# Side-chain chemistry at a minibinder interface with a TIM barrel protein

A site that combines a β-strand with neighbouring helices poses two chemical problems at once: a binder must pair with polar backbone groups while fitting a surface where hydrocarbon and charged side chains lie close together. The target here is a xylose isomerase-like TIM barrel domain-containing protein from the FCB group. All structures and binding outcomes below are computed predictions rather than measurements.

Target sequence: MLQRERAALSKRDRGHKGSSRRPKQDSTVCERVGSPRVKLLYDIYHMQIMEGDVIRTIRENIRWIGHFHTAGNPGRNEIDQSQELNYSAICRAIAETGYKLYIGHEFRPKSDPIEALRRAFEICDQ

Starting minibinder: QLKQNFILTVRIKNSKESIKKLKKEVESFANSSHSRTGKYKITFEEEDDDDDDDDDDDYVTIKVKIDFIPKDEQ

Here is the predicted structure of the unmutated complex.
């Protein structure tokens, strides 16, 4: 999974070597520019299972993260008292980084779906 | 204010009553939150199913976007 982390989380490491002076054929230098910026999905459910250390990892890598997924662990069900992740603290940490994109709730509720949405909203609205 | 934007996907009965209930409930809990620093804008979009499950004709998947609009951006 996190061998993917070098490929998935750090596409930025091709940032700029800077010193390649090959391309005066154009000022728009085709290599490495003009590409859409690709940001990564940080799936909190999977990453807690795979490696933990969720809040620190988010803070250190926020500039490359463009979407989050949440779910309760264990079971990938709604965020309720029976799951083990501290989503209020996690969402507060995300907010403190200045993240302005989306947090996606990607779980399968065991209970009423609308109540599961309300609970997830209230826990993560920090 | 450190409010966040959310996307949620919910599967509910495919009826006008269930969809109206979803909209009413989401608007209720989002509107009750933090009106002094901004407000939430809520968008509902019906999504096509990913599969052809037999029970899917009785259910619909709704994508709910909840965007926080700070007071100084209104």
């Amino acid at each position: 999974m996190l061998q993917r982390e070098r490929a998935a989380l750090s596409k930025r490491d091709r940032g700029h070597k800077g010193s390649s002076r090959r391309p005066k054929q154009d000022s728009t230098v085709c290599e490495r520019v003009g590409s859409p910026r690709v940001k990564l999905l940080y799936d909190i459910y999977h990453m807690q299972i795979m490696e933990g250390d969720v809040i620190r990892t988010i803070r250190e890598n926020i500039r490359w993260i463009g979407h989050f997924h949440t779910a309760g662990n264990p079971g990938r069900n709604e965020i309720d008292q029976s799951q083990e992740l501290n989503y209020s603290a996690i969402c507060r940490a995300i907010a403190e980084t200045g993240y302005k994109l989306y947090i996606g709730h990607e779980f399968r509720p065991k209970s009423d779906p609308i109540e599961a949405l309300r609970r997830a909203f209230e826990i993560c609205d920090q | 204010q450190l409010k966040q934007n959310f996307i949620l996907t919910v599967r509910i009965k495919n009826s006008k009553e269930s969809i109206k209930k979803l909209k009413k409930e989401v608007e209720s809990f989002a509107n009750s939150s933090h009106s002094r620093t901004g407000k939430y804008k809520i968008t509902f979009e019906e999504e096509d199913d990913d599969d052809d499950d037999d029970d899917d004709d009785d259910y619909v998947t709704i994508k709910v976007k909840i965007d926080f609009i700070p007071k100084d951006e209104q």

The 74-residue starting design is the first baseline. In its first strand, Asn5 and Ile7 pair with the backbone of the target strand carrying Ile103 and His105. Its first helix lies against target Ile114, Leu117, Arg118 and Phe121, and its N-terminal loop reaches target Ala95 and Asp125.

## 1. F6M/V10F

The thing to know about F6M/V10F is that it greatly weakens the predicted interaction. In the binder's first strand, Phe6 spans target Ile103, His105, Phe121, Cys124 and Asp125, whereas Met6 misses the first two. Phe10 keeps valine's contact with target Leu117 and adds Pro113. Losing the ring that bridges the target's strand and helix is a plausible cause, although extra bulk at position 10 may contribute. Neither mutation is kept.

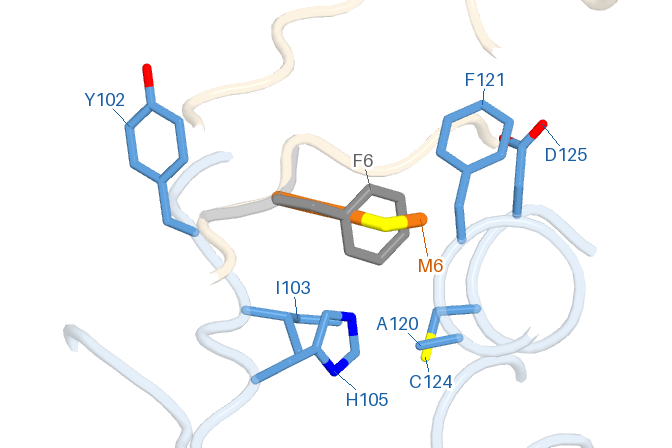
F6M near target Ile103, His105 and Phe121, with the old side chain gray, the new one orange and target residues blue. Here and below, any dashes link polar atoms that lie close in one sampled model; the text follows the consensus of the predictions, so the two can differ.

## 2. L2I/Q4E

Consider L2I/Q4E: relative to the baseline, predicted affinity is neither raised nor lowered. In the binder's N-terminal loop, Ile2 largely gives up leucine's contact with target Ala95. Glu4 retains glutamine's contacts with target Ala95 and Ile103, adds Tyr99 and hydrogen-bonds to the Ala95 backbone. The pose shifts, and gains may offset losses. The baseline stands.

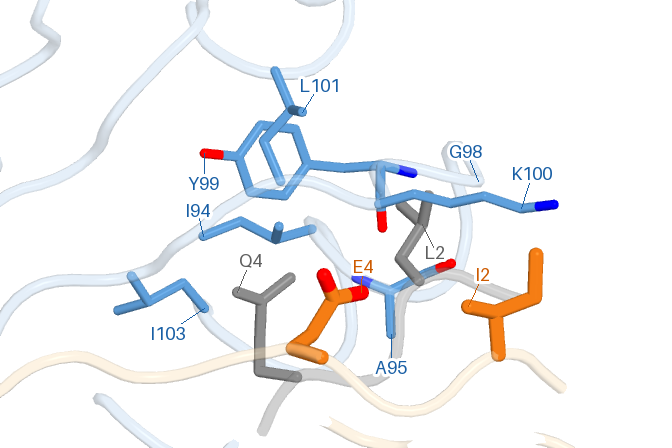
L2I/Q4E beside target Ala95, Tyr99 and Ile103.

## 3. L22I/K65E

If L22I/K65E is introduced, the predicted verdict for binding is essentially no change. Binder helix position 22 moves from target Ile114 to Pro113, while Glu65, in the third strand, loses lysine's contact with target Tyr102. Because the binder adopts a different pose, these changes are hard to assign to either side chain. The candidate is set aside.

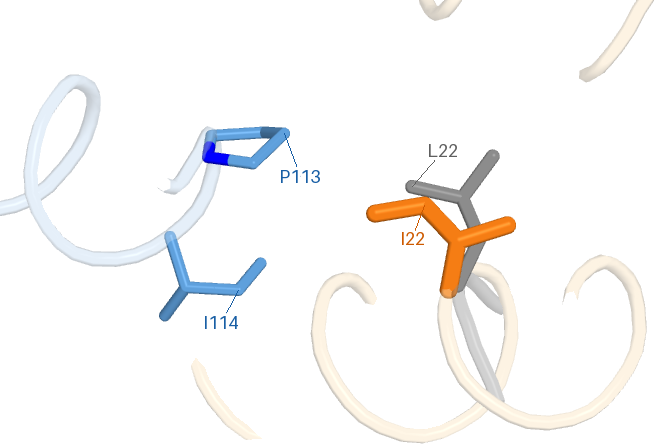
L22I near target Pro113 and Ile114, with the old binder superimposed on the new pose.

## 4. K21L/F29W

After K21L/F29W, the computed affinity is lower. Both helix positions keep their partners: Leu21 meets target Ile114, and Trp29 meets target Leu117, Arg118 and Phe121. The contacts do not explain the loss, though the larger indole may fit less comfortably. The baseline is retained.

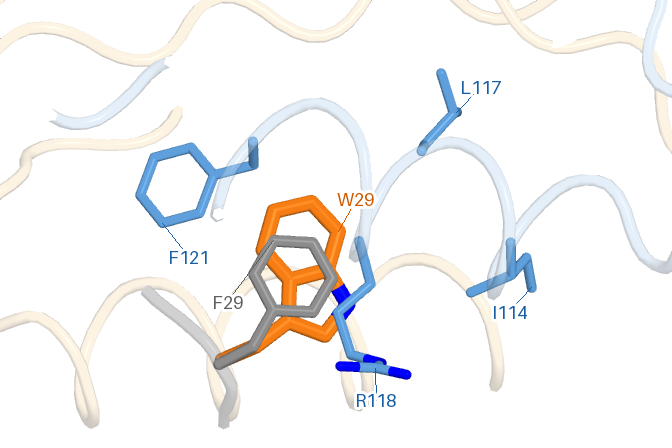
F29W against target Leu117, Arg118 and Phe121.

## 5. Q4L/K21L

Per the model, Q4L/K21L probably boosts affinity. Where binder Gln4 touches target Ala95 and Ile103, Leu4 also reaches Cys91 and Ile94, a nonpolar cluster that should suit hydrocarbon better than an amide. Leu21 stays on target Ile114, while binder Val10 loses target Leu117. Since K21L also appears in the preceding candidate, Q4L is a plausible contributor, but neither is tested alone. This candidate becomes the baseline.

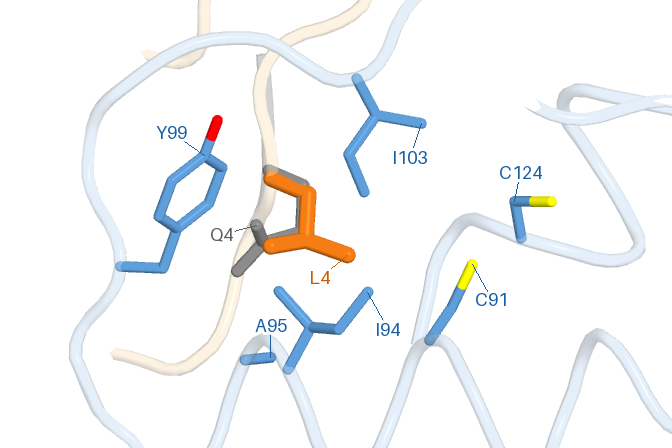
Q4L among target Cys91, Ile94, Ala95 and Ile103.

## 6. E25I/F29M

The point about E25I/F29M is that it leaves the predicted interaction much as it is. In the binder helix, position 25 still rests on target Ile114, and position 29 on Leu117, Arg118 and Phe121. Binder Val10 and Val26 gain target Leu117, and binder Ile12 gains target Ile114, while Leu2 leaves target Ala95. The additional contacts bring no evident advantage, and neither mutation is adopted here.

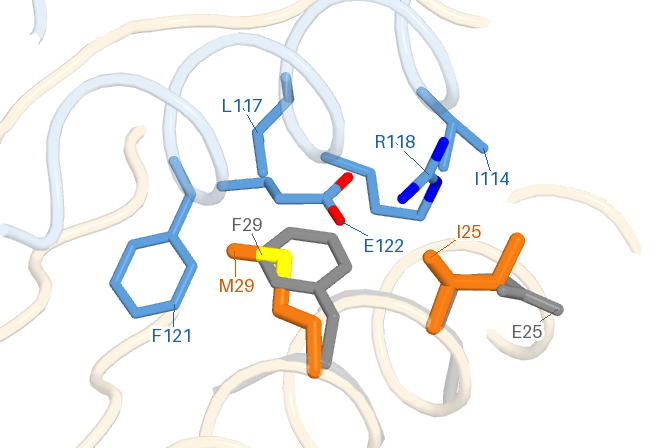
E25I/F29M along target Ile114, Leu117, Arg118 and Phe121.

## 7. L8Q/F29M/D67Q

Consider L8Q/F29M/D67Q: relative to the baseline, modelled affinity is raised. Gln8, in the binder's first strand, keeps leucine's contacts with target His105 and Leu117, and Met29 keeps the partners of Phe29. In the third strand, Gln67 loses aspartate's hydrogen bond to target Tyr102 and scarcely reaches that residue.

Elsewhere, binder Val10 and Val26 gain target Leu117 and Phe6 gains target Asp125, while Leu2 loses target Ala95 and Lys65 its hydrogen bond to target Tyr102. Flexible methionine may let the helix settle, but F29M brings no net gain alongside E25I, so the credit belongs to the combination. All three mutations enter the baseline.

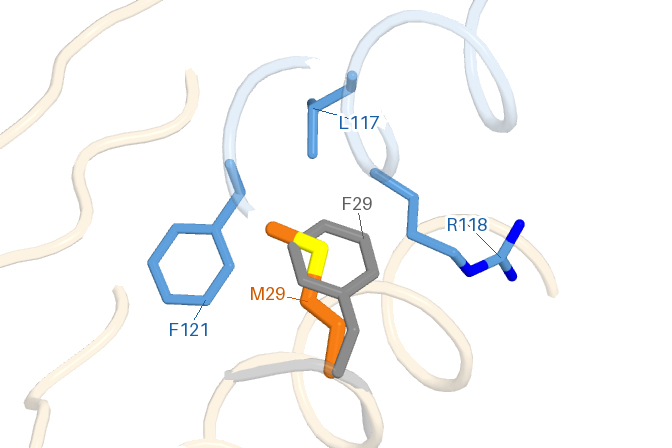
F29M beside target Leu117, Arg118 and Phe121, with the old binder overlaid on the new pose.

## 8. K24S/S33A/V60I

If K24S/S33A/V60I is introduced, binding is expected to stay about the same. Binder positions 24, in the helix, and 60, in the third strand, make no lasting target contact before or after. Loop residue Ala33 still touches target Phe121 but lacks serine's hydroxyl for bonding to Asp125, suggesting that this bond is dispensable here. The baseline is unchanged.

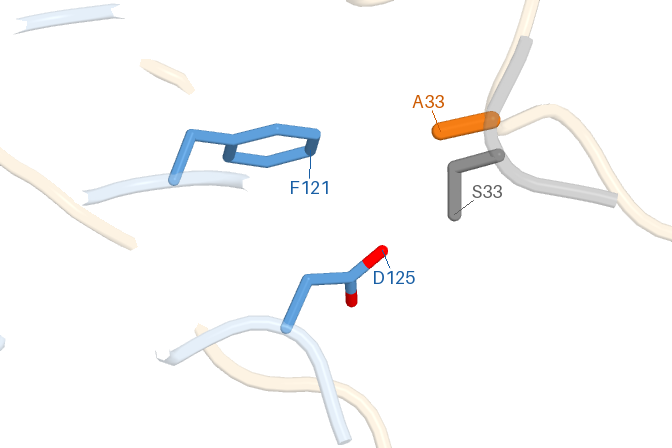
S33A next to target Phe121 and Asp125.

## 9. K3R/F6A

After K3R/F6A, predicted affinity is lower. In the binder loop, Arg3 preserves lysine's salt bridge to target Asp125. Ala6, however, only grazes the target strand and loses Phe121, Cys124 and Asp125, and binder Ser33 loses its hydrogen bond. Replacing a ring with a methyl group probably leaves a gap, although the mutations are not separated. Both are discarded.

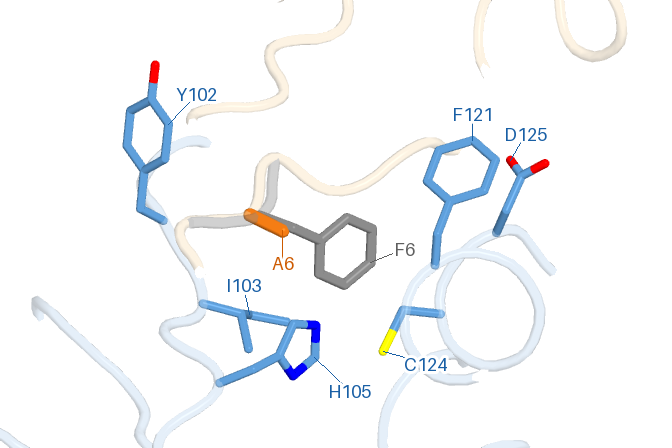
F6A amid target Ile103, His105, Phe121 and Cys124.

## 10. L2H/D57P/F68W

Per the model, L2H/D57P/F68W probably does not alter affinity. Binder Leu2 rests on target Gly98, whereas His2 merely brushes Ala95. Loop position 57 and strand position 68 hold no steady target contact in either form, which may explain their tolerance. None is carried forward.

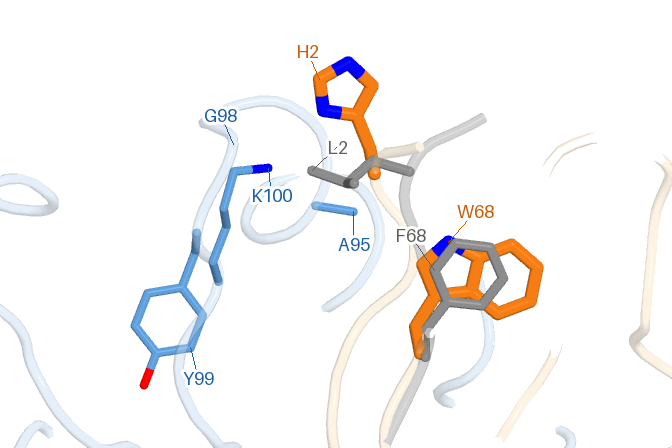
L2H/F68W with target Ala95, Gly98, Tyr99 and Lys100.

## 11. K3N/L4M/Q8L

The thing to know about K3N/L4M/Q8L is that it weakens the modelled interaction. Neutral Asn3 replaces the binder's salt bridge to target Asp125 with a backbone hydrogen bond, and binder Phe6 and Ser33 also lose their links to that aspartate. Met4 and Leu8 keep their predecessors' partners, while Leu2 gains target Cys91, Arg92 and Ala95. Poorer engagement of Asp125 may be responsible, but an altered fit at position 4 or 8 cannot be excluded. The baseline stands.

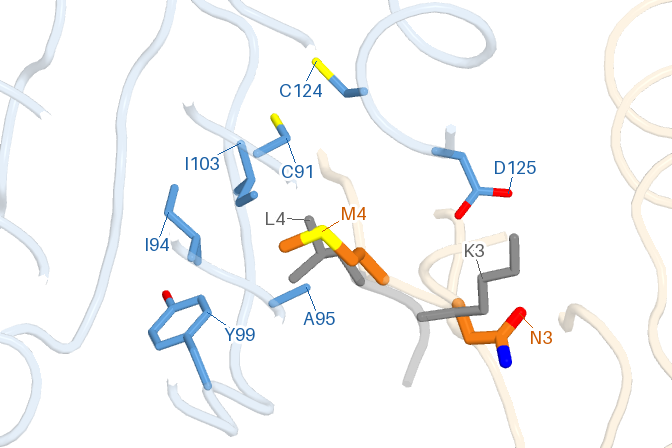
K3N/L4M near target Cys91, Ile94, Ile103 and Asp125.

## 12. D52N/V64W

Consider D52N/V64W: against the baseline, computed affinity is lowered. Binder loop position 52 remains free of the target. In the third strand, Trp64 touches target Leu117 as valine does, but binder Val26 and Met29 lose that residue, and Ser33 loses its bond to target Asp125. The indole may crowd out its neighbours, at a cost that new hydrogen bonds from Gln8 to target His105 and the Leu117 backbone do not repay. The candidate is dropped.

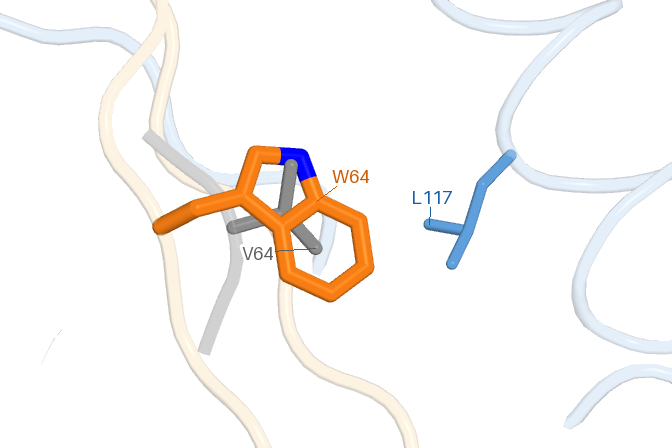
V64W beside target Leu117.

## 13. L21Y/D49A/D52W

If L21Y/D49A/D52W is introduced, the computed verdict is no appreciable change in binding. Tyr21 takes over leucine's place in the binder helix against target Ile114. In the binder's acidic loop, Ala49 loses a glancing contact with target Ser19 and Trp52 finds no stable partner, so these loop positions seem to contribute little. The baseline is retained.

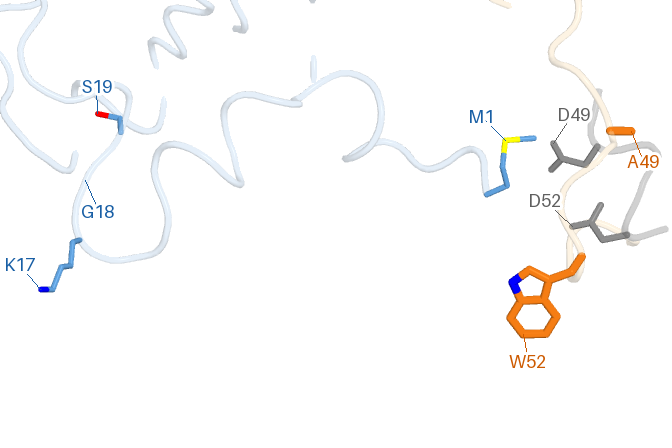
D49A/D52W with target Met1, Lys17, Gly18 and Ser19.

## 14. F6Y/I7V/E25D

After F6Y/I7V/E25D, predicted affinity is about the same. Binder Tyr6 keeps phenylalanine's partners except target Asp125, and hydrogen-bonds to the Cys124 backbone. Val7 preserves both the strand pairing and the contact with target Tyr102. The shorter Asp25 still touches target Ile114 but loses glutamate's salt bridge to Arg118. Conserving the ring and the backbone pairing plausibly accounts for the tolerance. The mutations are not adopted.

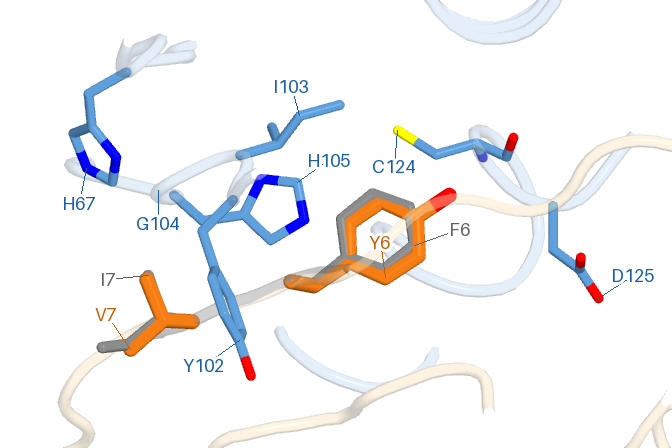
F6Y/I7V along target Tyr102, Ile103, His105 and Cys124.

## 15. F6V/I12V/V64I

Per the model, F6V/I12V/V64I probably lowers affinity. Of the ring's target partners, Val6 retains only His105. Further along the same binder strand, Val12 loses faint contacts with target Pro113 and Ile114, while Ile64 hardly reaches target Leu117. The pose shifts, and binder Val10 and Leu21 disengage too. The result again fits a need for a ring at position 6, without isolating it. The baseline holds.

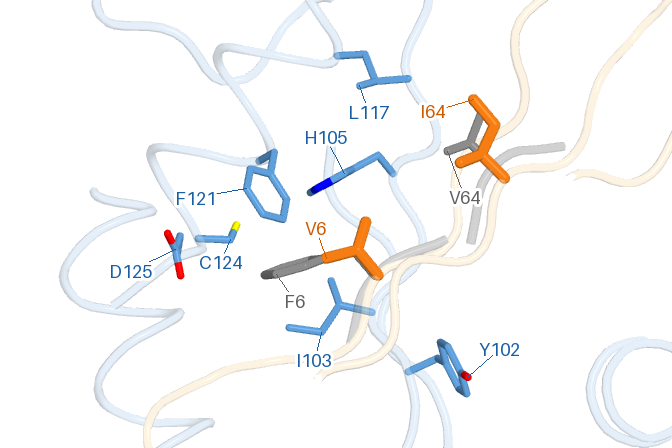
F6V/V64I near target His105, Leu117 and Phe121.

## 16. L4Y/M29E

The point about L4Y/M29E is that it sharply weakens the predicted interaction. Binder Tyr4 trades leucine's packing against target Cys91 for hydrogen bonds to the Cys91 and Cys124 backbones, and extends to Tyr99 and Lys100. Glu29 forms a salt bridge with target Arg118, but loses methionine's contact with Leu117 and approaches the like-charged Glu122. An oversized ring, a carboxylate on a largely nonpolar surface, or both may outweigh the new polar bonds. Neither mutation is kept.

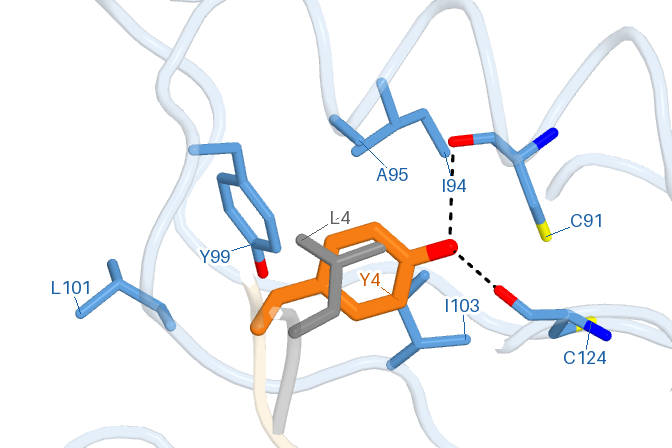
L4Y among target Cys91, Ile94, Tyr99 and Cys124, with the old binder superimposed on the new pose.

## The resulting design and the site's preferences

The best design overall is candidate 7, which carries Q4L/L8Q/K21L/F29M/D67Q. It is predicted to bind better than the starting design, and its interface is modelled with confidence.

Final sequence: QLKLNFIQTVRIKNSKESIKLLKKEVESMANSSHSRTGKYKITFEEEDDDDDDDDDDDYVTIKVKIQFIPKDEQ

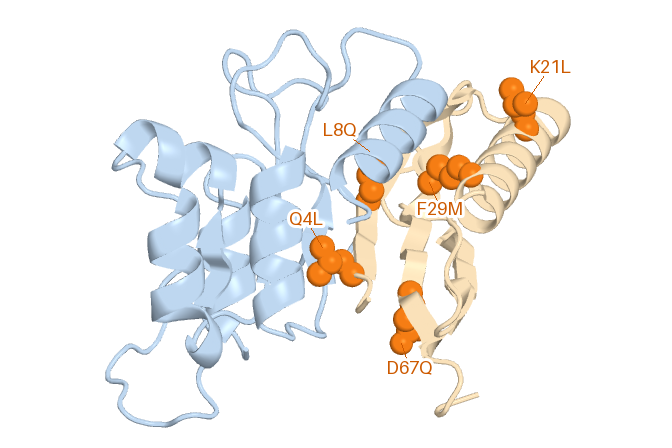
The final complex, with the target pale blue, the binder pale orange and side chains that differ from the start as orange spheres.

The predictions favor a binder that pairs with the target strand through positions 5 and 7 and places phenylalanine or tyrosine at position 6, between target Ile103, His105 and Phe121. They favor leucine at position 4, facing the cluster around target Ile94, and methionine or phenylalanine at position 29, with compact Val26 and Val64 sharing target Leu117. A positive charge at position 3 appears to suit target Asp125. Gln8, Leu21 and Gln67 belong to the favored combination, but their individual contributions are unresolved.

Because mutations always come in groups, the cautions are also inferences. The predictions disfavor nonaromatic replacements at binder position 6, tryptophan at 29 or 64, and tyrosine at 4 together with glutamate at 29. On this surface, they appear to reward well-fitted nonpolar packing more than additional hydrogen bonds.